The target was a cold-shock protein from Alphaproteobacteria: MEKHRYEVGETVEFTAGGSYPPAARGRYTVLKQLPSEGQGYQYRVKNLADGHERMVREGQLSPEEQQPAAQAS

The starting binder was a nanobody, numbered sequentially along its chain: EVQLLESGGGLVQPGGSLRLSCAASGFDFSYKAMSWVRQAPGKGPEWVSGIRALTGNTYYADSVKGRFTISRDNSKNTLYLQMNSLRAEDTAVYYCARKIYVYTLGRYLISYRGQGTLVTVSS

A model of the two together, with the target as the first chain:
Amino acid sequence: MEKHRYEVGETVEFTAGGSYPPAARGRYTVLKQLPSEGQGYQYRVKNLADGHERMVREGQLSPEEQQPAAQAS
Amino acid sequence: EVQLLESGGGLVQPGGSLRLSCAASGFDFSYKAMSWVRQAPGKGPEWVSGIRALTGNTYYADSVKGRFTISRDNSKNTLYLQMNSLRAEDTAVYYCARKIYVYTLGRYLISYRGQGTLVTVSS
């Protein structure tokens, strides 16, 4: 049973902790949902600005909400 | 498994009101943008209303603005549509939809849709 919060193809915001460089923050596309190995759900994501891929934990992501331009959705 | 189950449809006279409900399960409801879409007989789907996950901001098609109110109760995993001042043109099957934002397309896409509930507005 899938319990992943974010779906493949979804745009998310990676807010990164203090140990990441500031350039790691930003908009990402979810490339792959990865299993919960007892440490919470993980994802492979791709940065929309530079194409860098990284593995992230679900708690490091938030939904990308386009405000207020998303009126027609 | 993901499920969206609409209810609350029925037959109502013009000027009447109905409240639709959508019970969600199998996913993290509070983190998903949601919408209502309707399909009148013989027509294509029409977006009606949407609600965001984080902000809770609400959005409406011009044809329903001022008459319909979308809301969500994250503690009950339920989406609502309050429909007031109903008109014959509101007759349709109403679907609850889960959405994802795709920045490269500049819009939300439906990632799952329920089976719908029929609303008939007739004298």

All structures and effects on binding were computed rather than measured.

The first round changed Y to E at position 31, in CDR1, where the tyrosine rested against target R5 and P63. Introduced into the starting design, the change produced a large loss in predicted binding, so that design remained the parent. The variant could not be placed reliably on the target. Ring packing probably mattered more here than a charge complementary to R5.

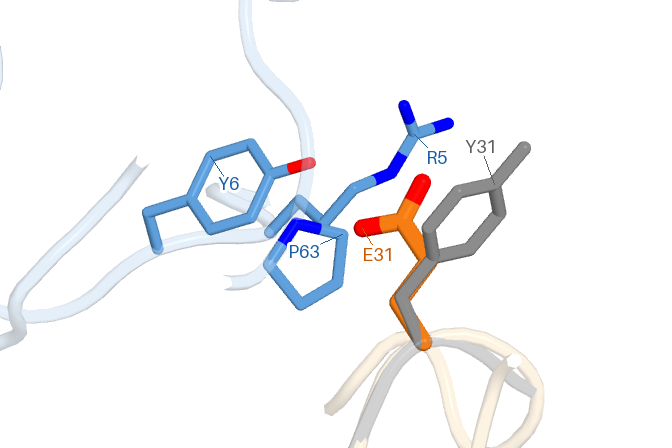
Y to E at position 31, overlaid on the parent's pose, with the old side chain gray, the new one orange and target R5, Y6 and P63 blue. Only one of the repeated predictions is pictured each time, with dashes for its possible hydrogen bonds; the description keeps to bonds found in a majority of the models.

Round 2 changed Y to S at position 59, in CDR2, where the tyrosine only grazed target P68. Against the parent, predicted binding was about equivalent, and the change was not kept. Serine also grazed P68, suggesting that the ring contributed little in this parent.

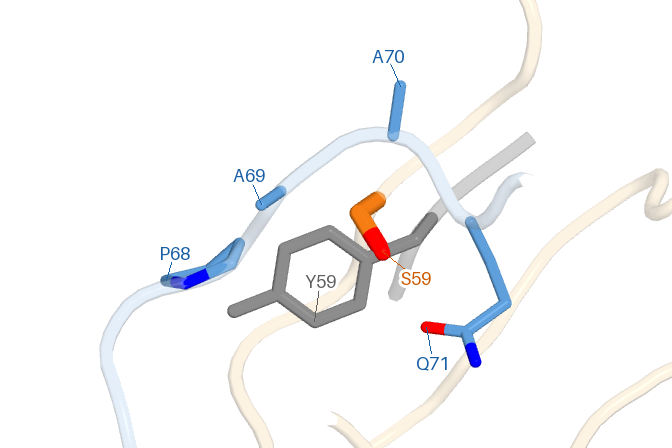
Y to S at position 59, with target P68, A69, A70 and Q71.

Round 3 changed R to H at position 52, in CDR2, where the arginine lay against target E65. The variant showed better predicted binding and became the parent. Histidine retained E65, packed against target Q66 and hydrogen-bonded to its backbone, while binder Y59 and Y108 gained contacts with target Q67 and P68, respectively. A compact polar ring may have let this target loop settle closer.

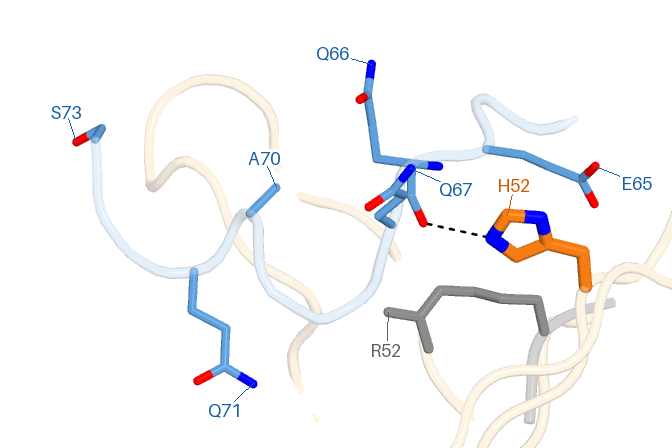
R to H at position 52, with target E65, Q66 and Q67.

Round 4 changed Y to N at position 108, in CDR3. The tyrosine touched target P68 and hydrogen-bonded to the backbone of Q66. The modelled effect was to reduce binding sharply, and the parent was retained. No dependable pose emerged. Asparagine probably lacked the reach and surface to cover the proline.

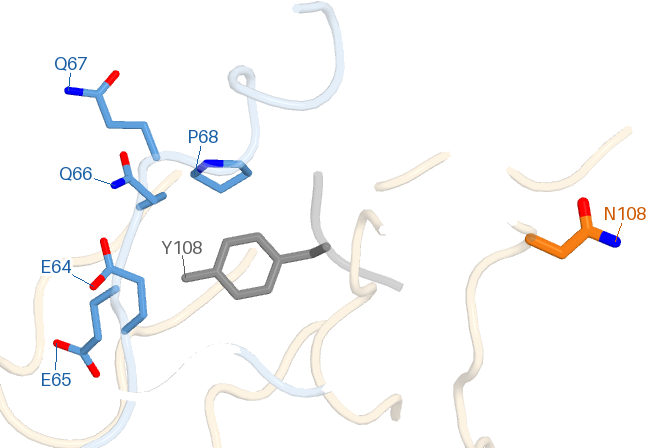
Y to N at position 108, overlaid on the parent's pose, with target Q66, Q67 and P68.

Round 5 changed V to I at position 102, in CDR3, where the valine brushed target G9 and T11. The prediction suggested a far less potent binder, and valine stayed. Isoleucine packed against G9 and binder Y101 against T11, while binder K32 lost its packing with target E7. These small shifts did not explain so large a drop.

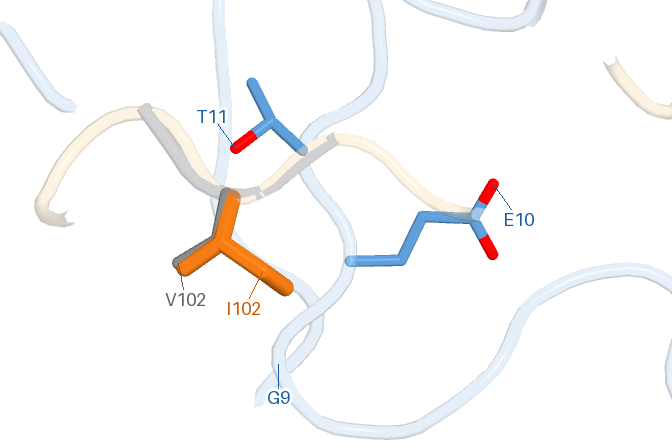
V to I at position 102, with target G9, E10 and T11.

Round 6 changed Y to W at position 108, replacing the ring that met target P68 and the Q66 backbone. As a result, predicted affinity was gained, and this variant, which also carried H52, became the parent. Tryptophan contacted target E64, Q67, P68 and A69 and hydrogen-bonded to the P68 backbone. Binder H52 switched its hydrogen bond from the target's Q66 backbone to that of Q67, while binder Y59 and Y101 gave up some packing. The broader indole probably supported more of the loop.

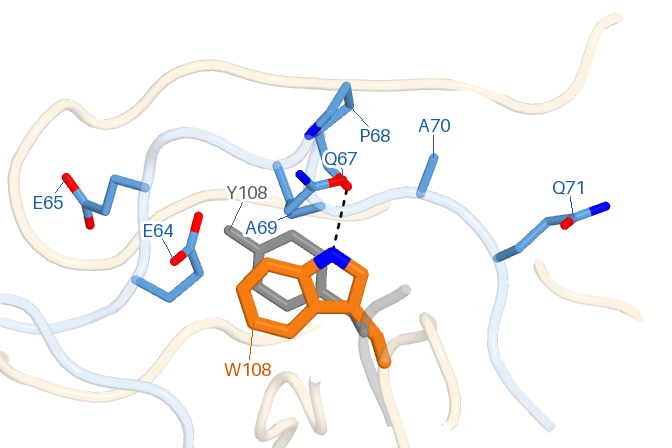
Y to W at position 108, with target E64, Q67, P68 and A69.

Round 7 changed Y to L at position 101, in CDR3. The tyrosine paired backbone to backbone with target T11 and packed against T11, E64 and Q67. In the parent, the change produced a large loss in computed binding and was dropped. The complex had no reliable pose. Leucine may have been unable to span the target's strand and loop as tyrosine did.

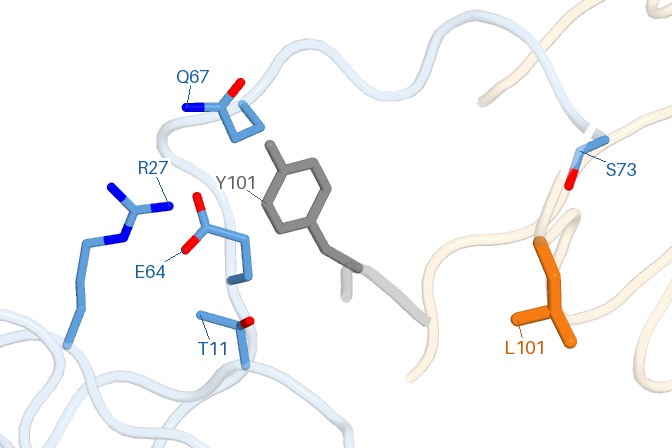
Y to L at position 101, overlaid on the parent's pose, with target T11, R27, E64 and Q67.

Round 8 changed Y to W at position 31, where the tyrosine now leaned on target R5. Predicted binding was roughly equivalent to the parent's, and tyrosine stayed. Tryptophan kept R5 and reached target P63, and binder H52 added a hydrogen bond to the target's A69 backbone. Either aromatic ring apparently sufficed against the arginine.

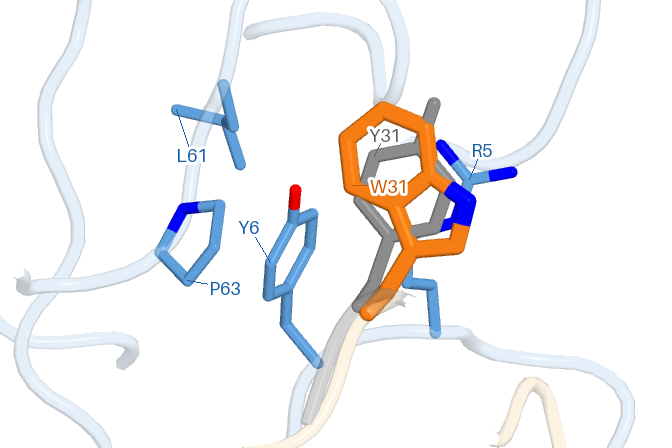
Y to W at position 31, with target R5, Y6, L61 and P63.

Round 9 changed H to Y at position 52. The histidine touched target E65 and A69 and hydrogen-bonded to the Q67 backbone. The variant showed poorer predicted binding and was set aside. Tyrosine kept those contacts and added a bond to the A69 backbone, but binder T55 and Y59 lost their packing against target E65 and P68, respectively. The larger ring may have displaced its neighbours.

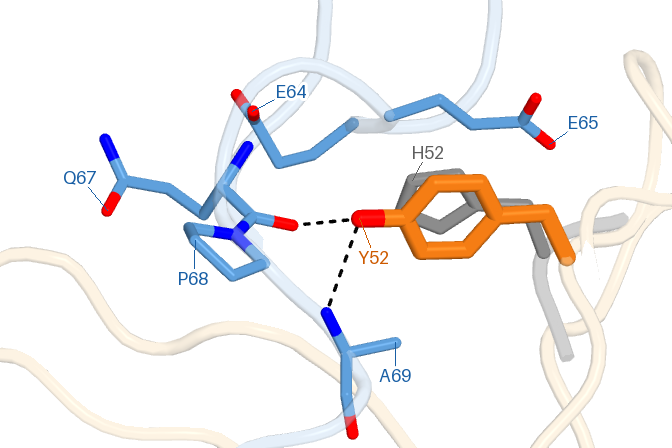
H to Y at position 52, with target E65, Q67 and A69.

Round 10 changed R to L at position 107, in CDR3, where the arginine lay against S73, the target's terminal residue. The computed effect was to reduce binding greatly, so the parent stood. Leucine made no lasting contact, and among other shifts binder H52 lost its bond to target Q67. A long, positive side chain may have helped hold the end of the target chain.

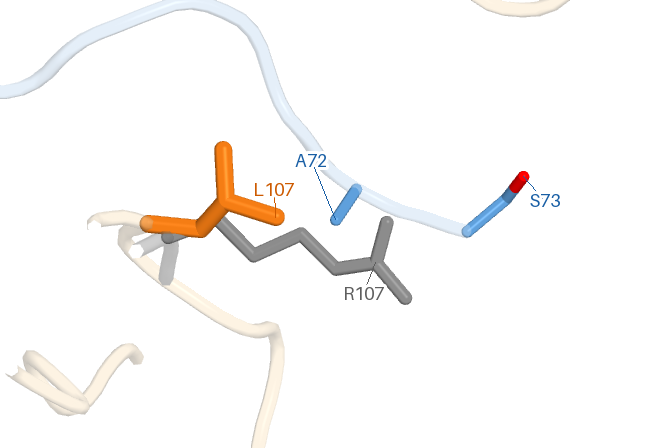
R to L at position 107, with target A72 and S73.

Round 11 changed R to H at position 107, replacing the same contact with target S73. This was predicted to render the binder far less potent and was not kept. Histidine scarcely reached S73, and binder K32 lost its salt bridge to target E7. A shorter, mostly neutral side chain seemed no substitute for arginine, even when polar.

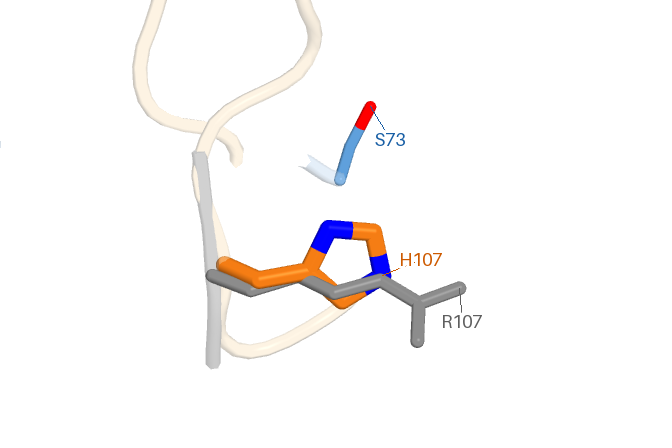
R to H at position 107, with target S73.

Round 12 changed Y to T at position 103, in CDR3. The tyrosine packed against target L48, and its backbone hydrogen-bonded to target T11. Much predicted affinity was lost as a result, and the parent was retained. The variant's placement was uncertain, but threonine was probably too short to cover the hydrophobic leucine.

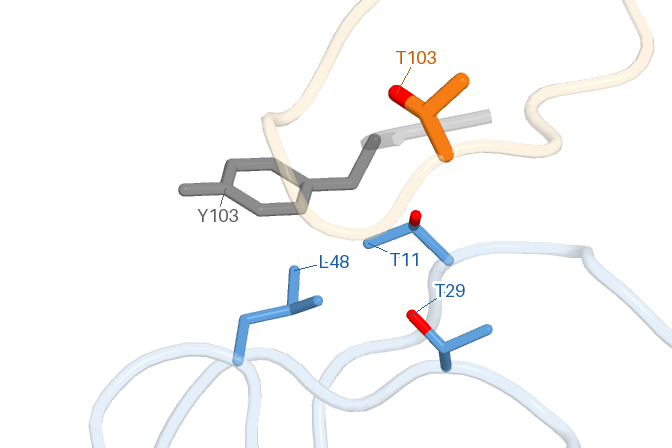
Y to T at position 103, with target T11, T29 and L48.

Round 13 changed L to K at position 54, in CDR2. The leucine touched target P63 and E65, and its backbone hydrogen-bonded to E65. Introduced into the parent, lysine made essentially no difference to predicted binding and was not adopted. It kept the same contacts, probably because its aliphatic stem could stand in for leucine and the hydrogen bond needed only the backbone.

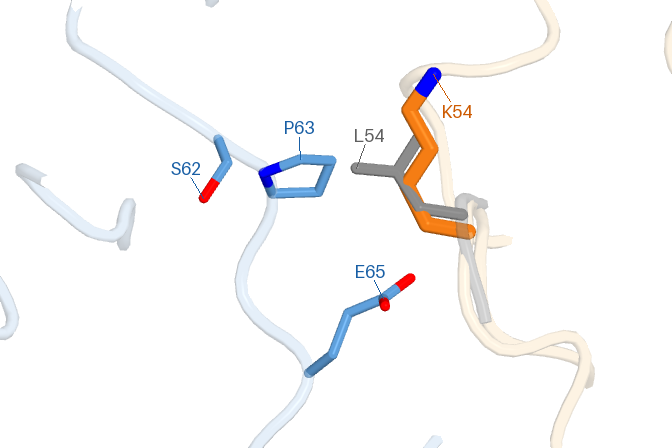
L to K at position 54, with target S62, P63 and E65.

Round 14 changed R to N at position 98, in CDR3, where the arginine formed salt bridges with target E2 and E7. Compared with the parent, modelled binding was weaker, and arginine stayed. Asparagine had no persistent target contact, presumably lacking both the charge and the length to engage the glutamates.

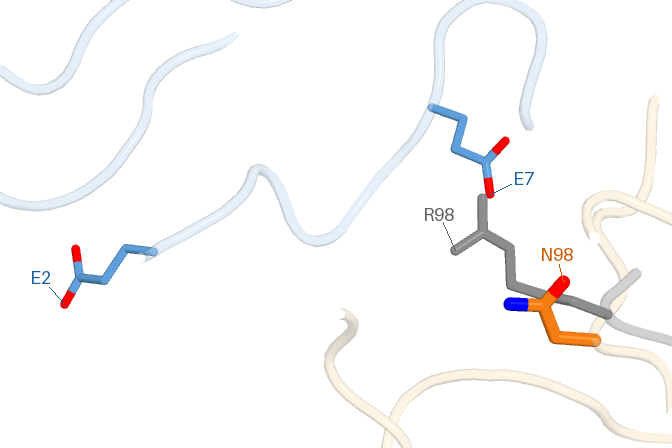
R to N at position 98, with target E2 and E7.

Round 15 changed Y to H at position 101, where the tyrosine met target T11, E64 and Q67. The variant showed far poorer predicted binding and was discarded. With no trustworthy pose, the cause was uncertain, although a smaller, more polar ring may have filled the site inadequately.

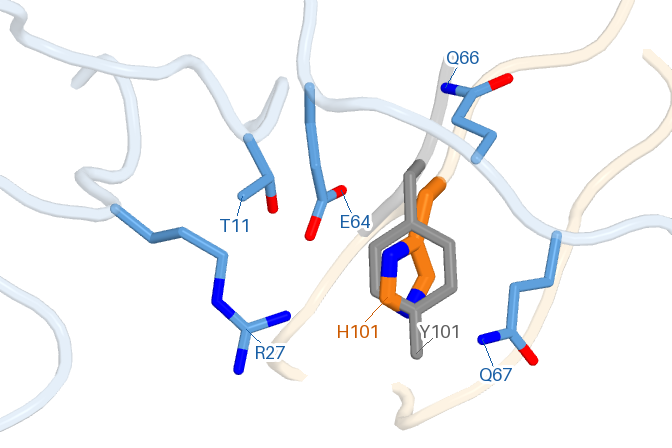
Y to H at position 101, with target T11, R27, E64 and Q67.

Round 16 changed Y to T at position 101, again replacing the ring against target T11, E64 and Q67. The predicted effect was to reduce binding severely, and the parent stood. The binder found no well-defined placement. As with leucine and histidine, the backbone could in principle still pair with T11, so that pairing probably depended on support from the tyrosine side chain.

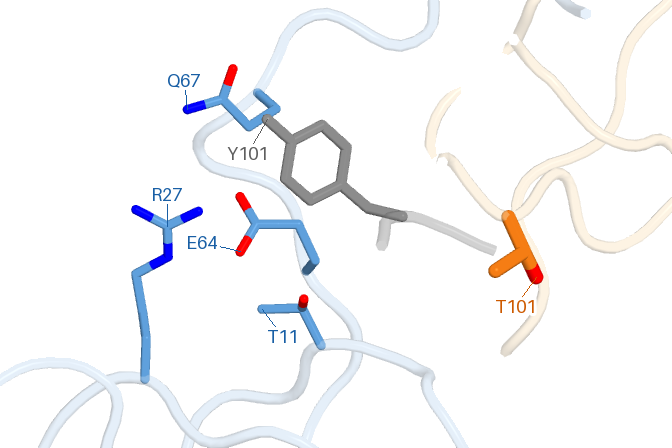
Y to T at position 101, overlaid on the parent's pose, with target T11, R27, E64 and Q67.

The best design combined R to H at position 52 with Y to W at position 108. It had a confidently modelled interface and ranked far above the start in predicted binding: EVQLLESGGGLVQPGGSLRLSCAASGFDFSYKAMSWVRQAPGKGPEWVSGIHALTGNTYYADSVKGRFTISRDNSKNTLYLQMNSLRAEDTAVYYCARKIYVYTLGRWLISYRGQGTLVTVSS

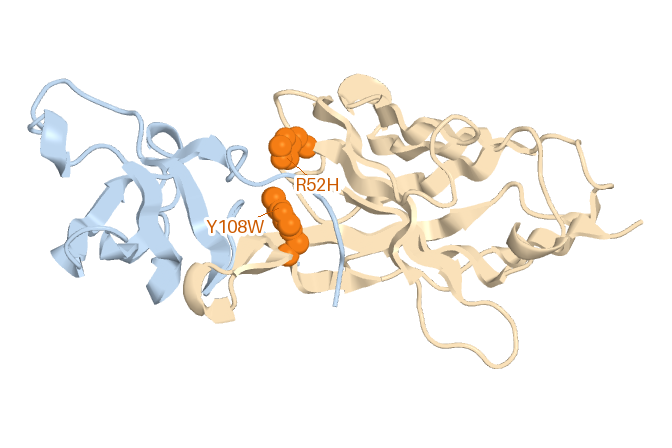
The final complex, with the target pale blue, the binder pale orange and binder H52 and W108 as orange spheres.

Overall, the predictions favored a binder that held both the target strand around T11 and the loop from E64 to S73. At the strand, they favored tyrosines at binder positions 101 and 103, combining backbone hydrogen bonds with ring packing. Along the loop, they favored a compact histidine at 52, a broad tryptophan at 108 and arginine at 107. The target's acidic E2, E7 and E10 were met by basic binder residues R98 and K32, and target R5 by binder D28 and an aromatic ring at 31.

Lysine at binder position 54 was tolerated, as was serine at 59, although the latter was tested only before Y59 packed against the loop. The predictions disfavored smaller side chains at 101, 103 and 108, removal of arginine at 98 or 107, glutamate at 31, tyrosine at 52 and even the modest enlargement from valine to isoleucine at 102.